# Shaping a nanobody against a YcfA-like protein

The starting design is a 117-residue nanobody (VHH), modelled against a helix and neighbouring strands of a YcfA-like protein. Every structure and outcome here is a computational prediction, not a measurement.

Target sequence: MPKLPRLTAKEAEKLLFDADFILLRTQGSHRIYLKNEIRVVVPFHSGKIRHPKITKQVIKAIEETNQ

Starting nanobody: EVQLVESGGGLVQTGGSLRLSCTASGSSIIIYYMGWYRQVPGTQYELVAGINSNNMILYEDSVKGRFTISRDNAKNTLYLQMNSLKPEDTGMYYCAGYTFSDDEFSWGQGTQVTVSS

Here is the predicted structure of the unmutated complex.
């Protein structure tokens, strides 16, 4: 897996939709996506996602559901 | 750029039916993710029904068996057939979609559904 710089919220959303996630709800500034009981939460603010763990969680969720 | 226009809302009695329509312009909707959302307090949106690019469908539990999402690729239109309506279904319903060409999740203006007891 290539090293990926931190994603923007829009970049994370694009990857999730490309991997067949569905937007389940918004909650404040957060968007919650779902595929196969795997939930991913993305904070929607301008710029890069501040916590690098969130970018890792997005990529991990995509890999786990793409099998 | 995708523009989404909802229609089909209105006032209906409990037990009635409505069919919401959402017409997309600017891009084909066959390859995009689309869904119906309703607004809840605090400017939050919750999924009512969604359909992804692989035709996988997800419904909110409270609407299963009563609502049916579908799309017509020839008309670039997403539908929500709403049967056996209850007062709890009252709300503003939004069509939303994502196109890879725009890299944006787009929302329509909303259509009001009001179910009287």
């Amino acid at each position: 897996m290539p090293k990926l710089p931190r994603l923007t919220a829009k970049e994370a959303e694009k990857l999730l939709f490309d991997a067949d996630f569905i937007l389940l709800r918004t909650q404040g500034s957060h968007r919650i996506y779902l595929k196969n009981e795997i939930r991913v939460v993305v904070p929607f603010h301008s710029g890069k996602i501040r916590h690098p763990k969130i970018t890792k969680q997005v990529i991990k969720a995509i890999e786990e559901t793409n099998q | 750029e995708v523009q989404l226009v909802e229609s089909g809302g209105g006032l209906v009695q409990t037990g009635g039916s409505l069919r919401l329509s959402c017409t997309a312009s600017g891009s084909s909707i066959i390859i995009y993710y689309m869904g119906w959302y309703r607004q809840v307090p605090g400017t939050q949106y919750e999924l009512v029904a969604g359909i992804n690019s692989n035709n996988m469908i997800l419904y909110e539990d409270s609407v299963k068996g009563r609502f049916t999402i579908s799309r017509d690729n020839a008309k670039n239109t997403l539908y929500l057939q709403m049967n056996s309506l209850k007062p709890e279904d009252t709300g503003m319903y939004y069509c939303a979609g994502y196109t890879f060409s725009d890299d944006e999740f787009s929302w329509g203006q909303g259509t009001q559904v009001t179910v009287s007891s």

Numbering runs sequentially along each chain, without an antibody scheme.

The nanobody's framework lies along a target strand. Binder Y45 and L47 form backbone hydrogen bonds with target T26 and L24, while binder Y37 and W107 meet target L23. Of the binding loops, CDR1 touches target F17, CDR2 reaches D20, I22 and L34, and CDR3 covers the helix around E13, K14 and F17.

Each design is built from and compared with the current lead, initially this starting sequence. Swapped positions are always the binder's.

## G to R at position 50

Q: What happens when arginine replaces this CDR2 glycine?

A: The swap is predicted to be very harmful. G50 only grazes target I22, and with arginine the model finds no reliable binding arrangement. A long, charged side chain probably cannot fit beside this hydrophobic residue.

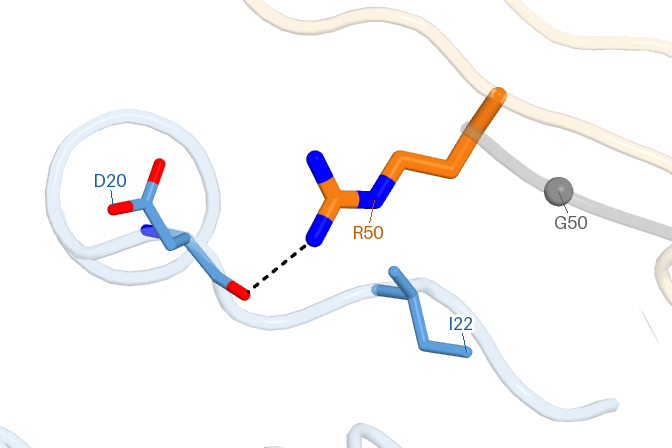
G to R at position 50 with target D20 and I22; close-ups show the old side chain gray, the new one orange and target residues blue. The close-ups each come from a single predicted structure, whose polar contacts are dashed; only those that persist from model to model count as bonds in the text.

## Y to E at position 98

Q: How does glutamate fare at this CDR3 position?

A: It is strongly disfavored by the calculation. Y98 rests against target E13, K14 and F17, whereas E98 yields no dependable complex. Glutamate could pair with K14, but it probably sacrifices ring contact and brings negative charge near E13.

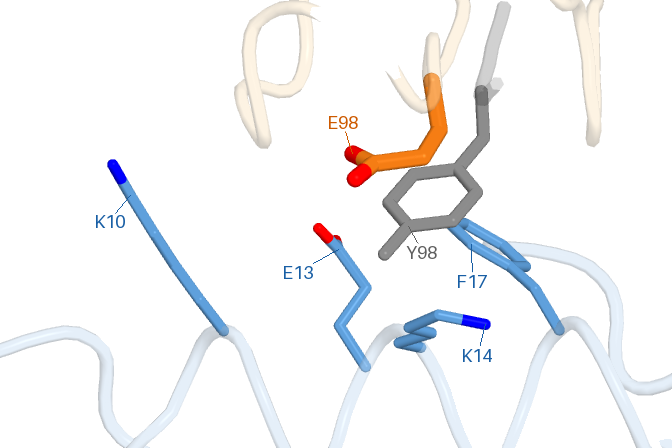
Y to E at position 98, with target K10, E13, K14 and F17.

## E to W at position 104

Q: What does exchanging a CDR3 charge for a ring do?

A: It is predicted to be harmless, with no clear gain, so the current lead stays. E104 forms a salt bridge with target K10, and W104 leans against that lysine instead. The bridge appears replaceable.

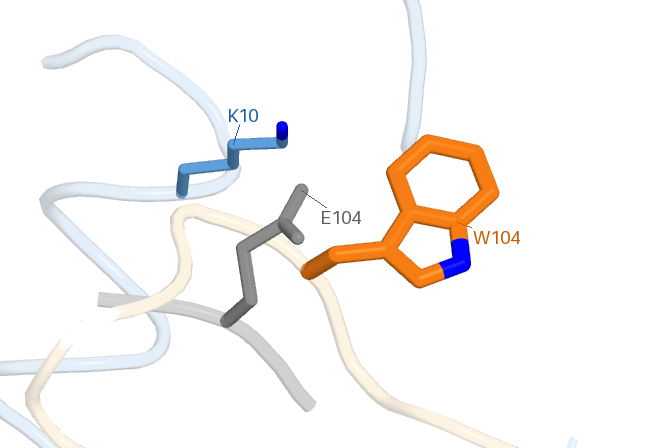
E to W at position 104, with target K10.

## N to F at position 52

Q: And phenylalanine in place of this CDR2 asparagine?

A: The design performs about equally in silico and is not adopted. N52 hydrogen-bonds to the backbone of target D20, while F52 meets target P5, L7, L15 and T55 with the nanobody docked differently. The tie therefore says little about whether phenylalanine suits the original site.

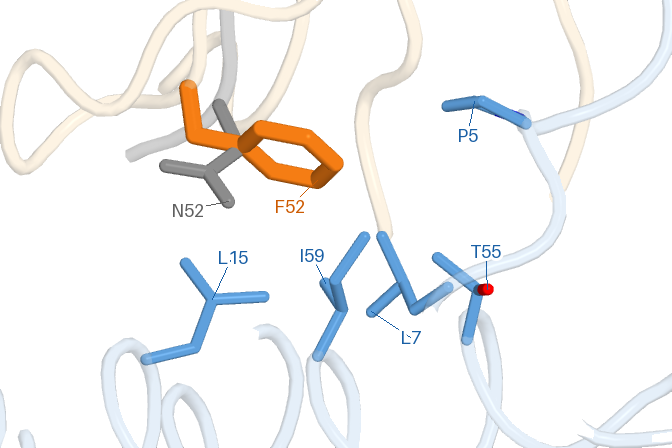
N to F at position 52, with the old binder laid onto the new pose and target P5, L7, L15, T55 and I59.

## N to D at position 54 and F to A at position 105

Q: How do these CDR2 and CDR3 swaps fare together?

A: The design is far less likely to bind, by the model. N54 hydrogen-bonds to target D20, and F105 covers target F17 and L23; the variant has no convincing placement. Aspartate may repel D20 and alanine may leave a hollow, but the effects cannot be separated.

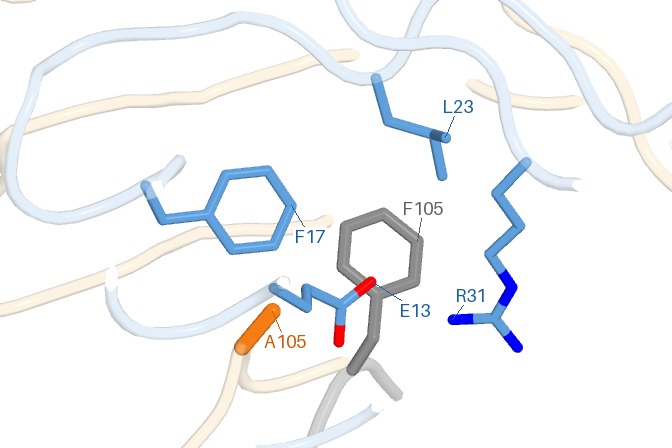
F to A at position 105, with target E13, F17, L23 and R31.

## F to Y at position 105

Q: What difference does one hydroxyl make?

A: The tyrosine design underperforms badly in silico. F105's contact with target F17 and L23 gives way to an uncertain complex. This hydrophobic spot may offer the hydroxyl neither room nor a hydrogen-bond partner.

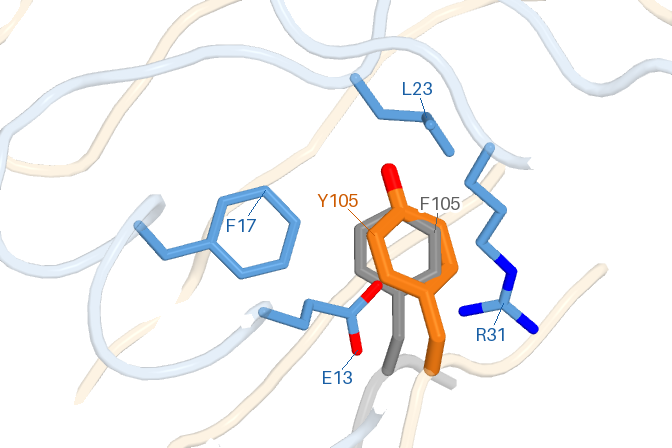
F to Y at position 105, with target E13, F17, L23 and R31.

## L to N at position 58 and Y to F at position 98

Q: What follows from adding polarity in CDR2 and removing it in CDR3?

A: The pair is predicted to be harmful. L58 touches target I22 and L34, and Y98 lines the helix, but the variant cannot be placed reliably. Either the lost leucine surface or the missing hydroxyl could be responsible.

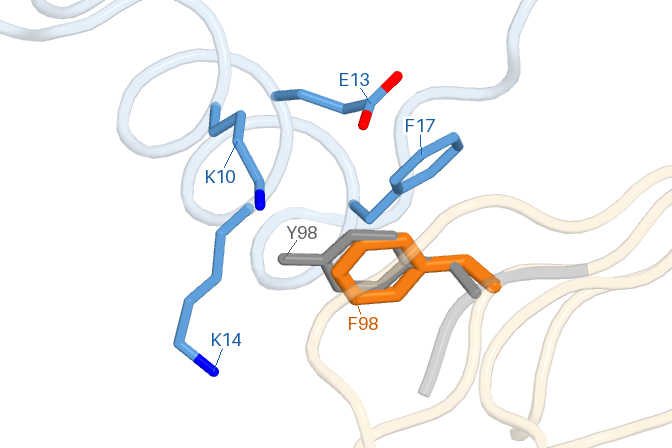
Y to F at position 98, with target K10, E13, K14 and F17.

## N to A at position 52 and Y to W at position 98

Q: How does the design respond to one smaller side chain and one larger?

A: The calculation strongly disfavors it, and no trustworthy complex emerges. Alanine cannot make N52's hydrogen bond to target D20, and tryptophan may crowd Y98's site on the helix. Neither swap is tested alone.

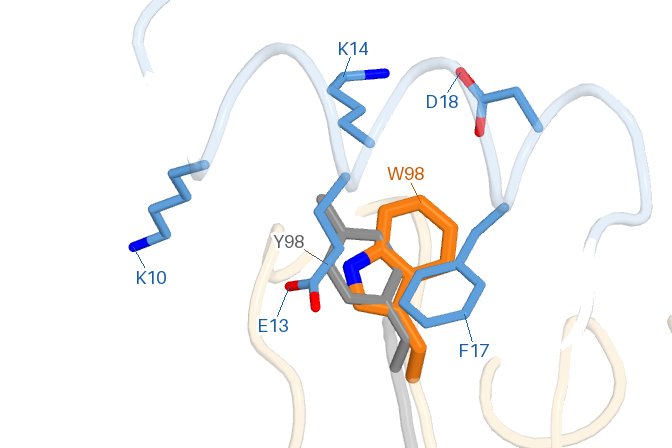
Y to W at position 98, with target K10, E13, K14, F17 and D18.

## F to N at position 105

Q: What about a small polar group here?

A: Asparagine makes the design much less likely to bind, by the model. F105 sits against target F17 and L23, while N105 leaves the docking unresolved. An amide is probably a poor partner for those nonpolar side chains.

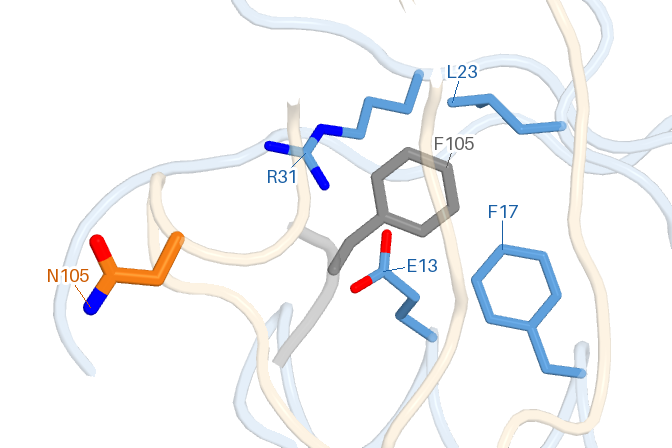
F to N at position 105, with the variant laid onto the earlier design's pose and target E13, F17, L23 and R31.

## Y to A at position 98

Q: What happens when this ring is cut back to a methyl?

A: The swap is predicted to be very harmful. Y98 spans target E13, K14 and F17, and with alanine no credible arrangement is found. Since alanine adds no charge, the tyrosine's own contacts seem to matter.

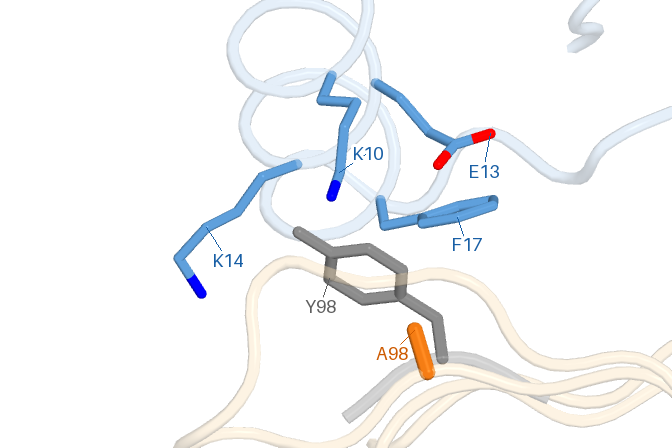
Y to A at position 98, with target K10, E13, K14 and F17.

## S to R at position 53 and E to M at position 104

Q: How does adding a positive charge while removing a negative one play out?

A: The design outperforms the current lead in silico and takes its place. S53 hardly reaches target D20, but R53 forms a salt bridge with it, lies against target D18 and hydrogen-bonds to that residue's backbone. M104 gives up the bridge to target K10 and makes no consistent contact. Arginine plausibly suits the acidic patch, although neither swap can be credited alone.

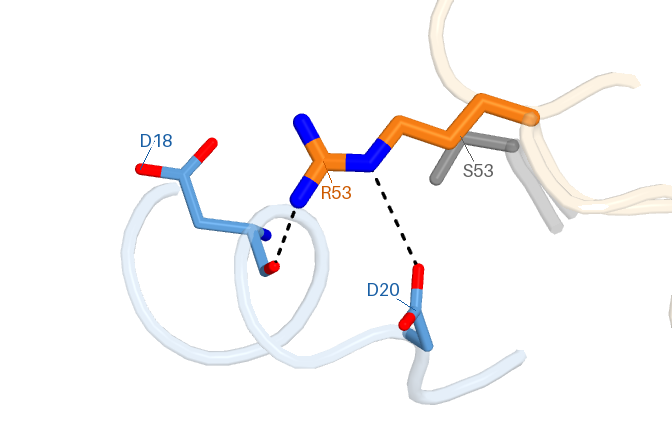
S to R at position 53, with target D18 and D20.

## Y to Q at position 33

Q: What does glutamine do in place of this CDR1 ring?

A: It is favored by the calculation and joins R53 and M104 in the current lead. Q33 keeps the tyrosine's contacts with target F17 and I22 and adds a hydrogen bond to the backbone of target L23. Binder Y32 also gains contact with F17 and D18, and binder L58 with L34. The flexible amide may help by satisfying the strand's exposed backbone.

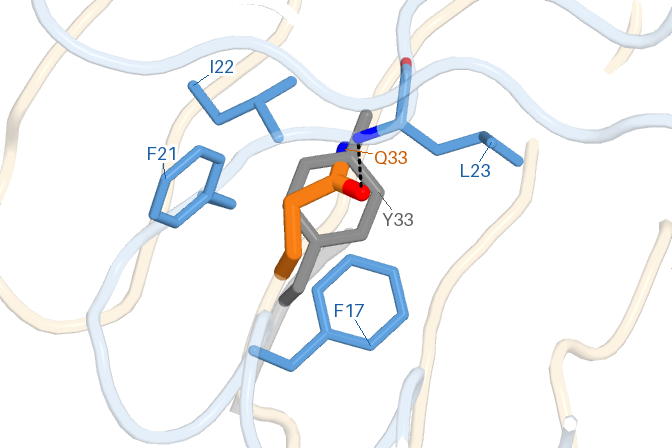
Y to Q at position 33, with target F17, F21, I22 and L23.

## N to Y at position 54 and F to V at position 105

Q: What results from adding a ring in CDR2 and removing one in CDR3?

A: This design falls far short in silico, with no well-defined complex. The swaps remove the amide that bonds to target D20 and the ring that covers target F17 and L23. Either loss could explain the result.

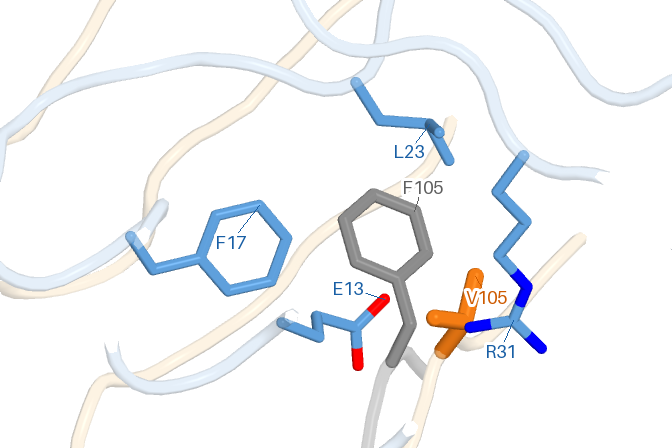
F to V at position 105, with target E13, F17, L23 and R31.

## F to I at position 105

Q: How does a branched hydrophobic side chain compare?

A: Isoleucine is disfavored by the calculation. I105 touches target E13 instead of F17 and L23. Binder Q33 gains a hydrogen bond to the backbone of target F21, and binder N52 shifts from D20's backbone to its side chain. However, binder R53 loses its bond to D18's backbone, and binder D103 its salt bridge to K14. Shape seems to matter alongside hydrophobicity.

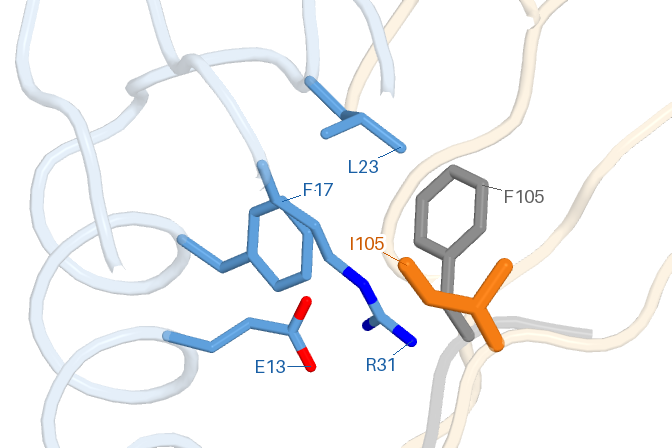
F to I at position 105, with target E13, F17, L23 and R31.

## F to R at position 105

Q: And a long, positive side chain?

A: By the model, the design is far less likely to bind. R105 leaves target F17 and L23 and finds no lasting partner, probably because charge suits that patch poorly. Binder Q33 and N52 gain hydrogen bonds to F21's backbone and D20. Along the helix, though, binder Y32 loses D18, Y98 loses E13, and D103 loses its bridge to K14.

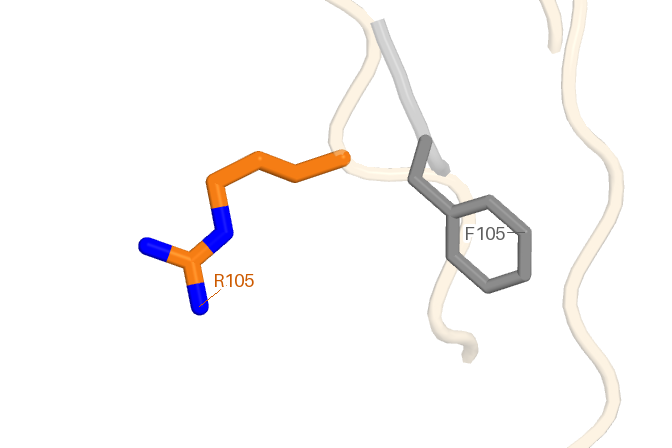
F to R at position 105, with the old binder laid onto the new pose and no target residue close enough to draw.

## Y to V at position 98

Q: What does valine do against the helix?

A: It is predicted to be very harmful. V98 keeps target F17 but no longer reaches E13 or K14. Binder N52's bond to D20's backbone and binder D103's bridge to K14 also disappear. Valine appears too short to cover this surface.

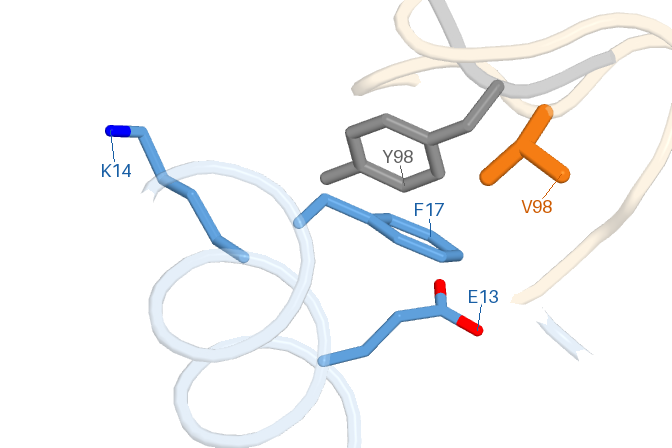
Y to V at position 98, with target E13, K14 and F17.

## Y to G at position 32

Q: What happens when this CDR1 side chain is removed altogether?

A: The design is more likely to bind, by the model, and becomes the current lead. Y32 touches target F17 and D18, whereas G32 makes no persistent contact. Binder F100 now meets both residues, and binder D103 gains close contact with K14. Removing the tyrosine may let CDR3 settle against the helix.

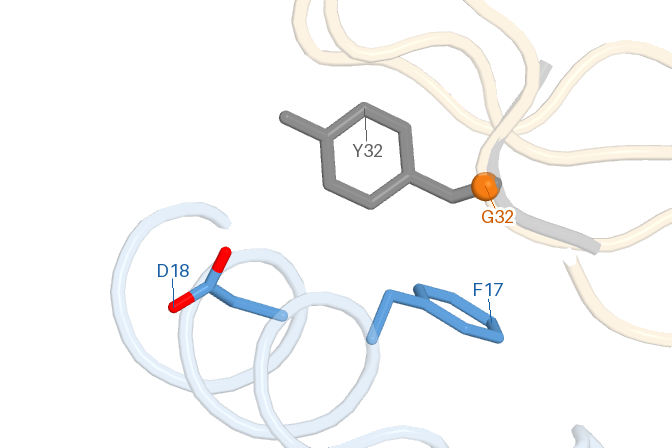
Y to G at position 32, with target F17 and D18.

## The resulting design

The best design overall carries Y to G at position 32, Y to Q at position 33, S to R at position 53 and E to M at position 104. It far outperforms the starting nanobody in silico, and its interface is predicted with confidence.

Final nanobody: EVQLVESGGGLVQTGGSLRLSCTASGSSIIIGQMGWYRQVPGTQYELVAGINRNNMILYEDSVKGRFTISRDNAKNTLYLQMNSLKPEDTGMYYCAGYTFSDDMFSWGQGTQVTVSS

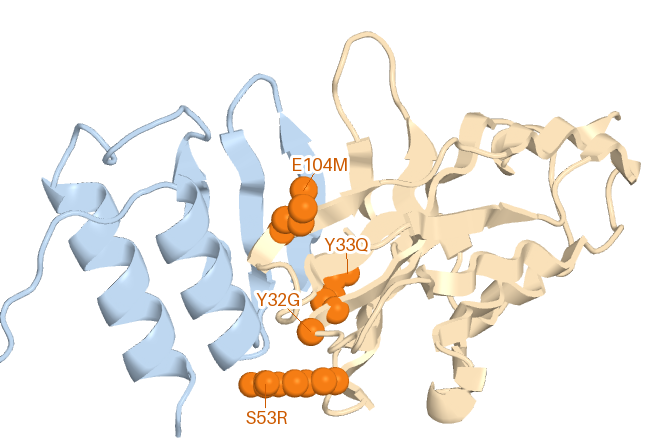
The final complex, with the target pale blue, the binder pale orange and side chains that differ from the start as orange spheres.

## What this target wants from a binder

The predictions favor aromatic cover around target F17. Binder Y98 spans E13, K14 and F17, while F105 links F17 to L23; every design altering either fares worse, even with tyrosine at 105. Glycine at 32 appears to make room for binder F100 on the same helix.

Along the strands, the modelled interface uses hydrogen bonds from binder Q33, Y37, Y45 and L47 to the target backbone, with binder L58 against I22 and L34. Of these, only position 33 is tested alone.

Target D18 and D20 appear to suit positive charge and hydrogen-bond donors, supplied by binder R53, N52 and N54, while binder D103 pairs with target K14. Position 104 seems permissive.

The calculations argue against arginine at 50, small or acidic residues at 98, and polar, charged or branched replacements at 105.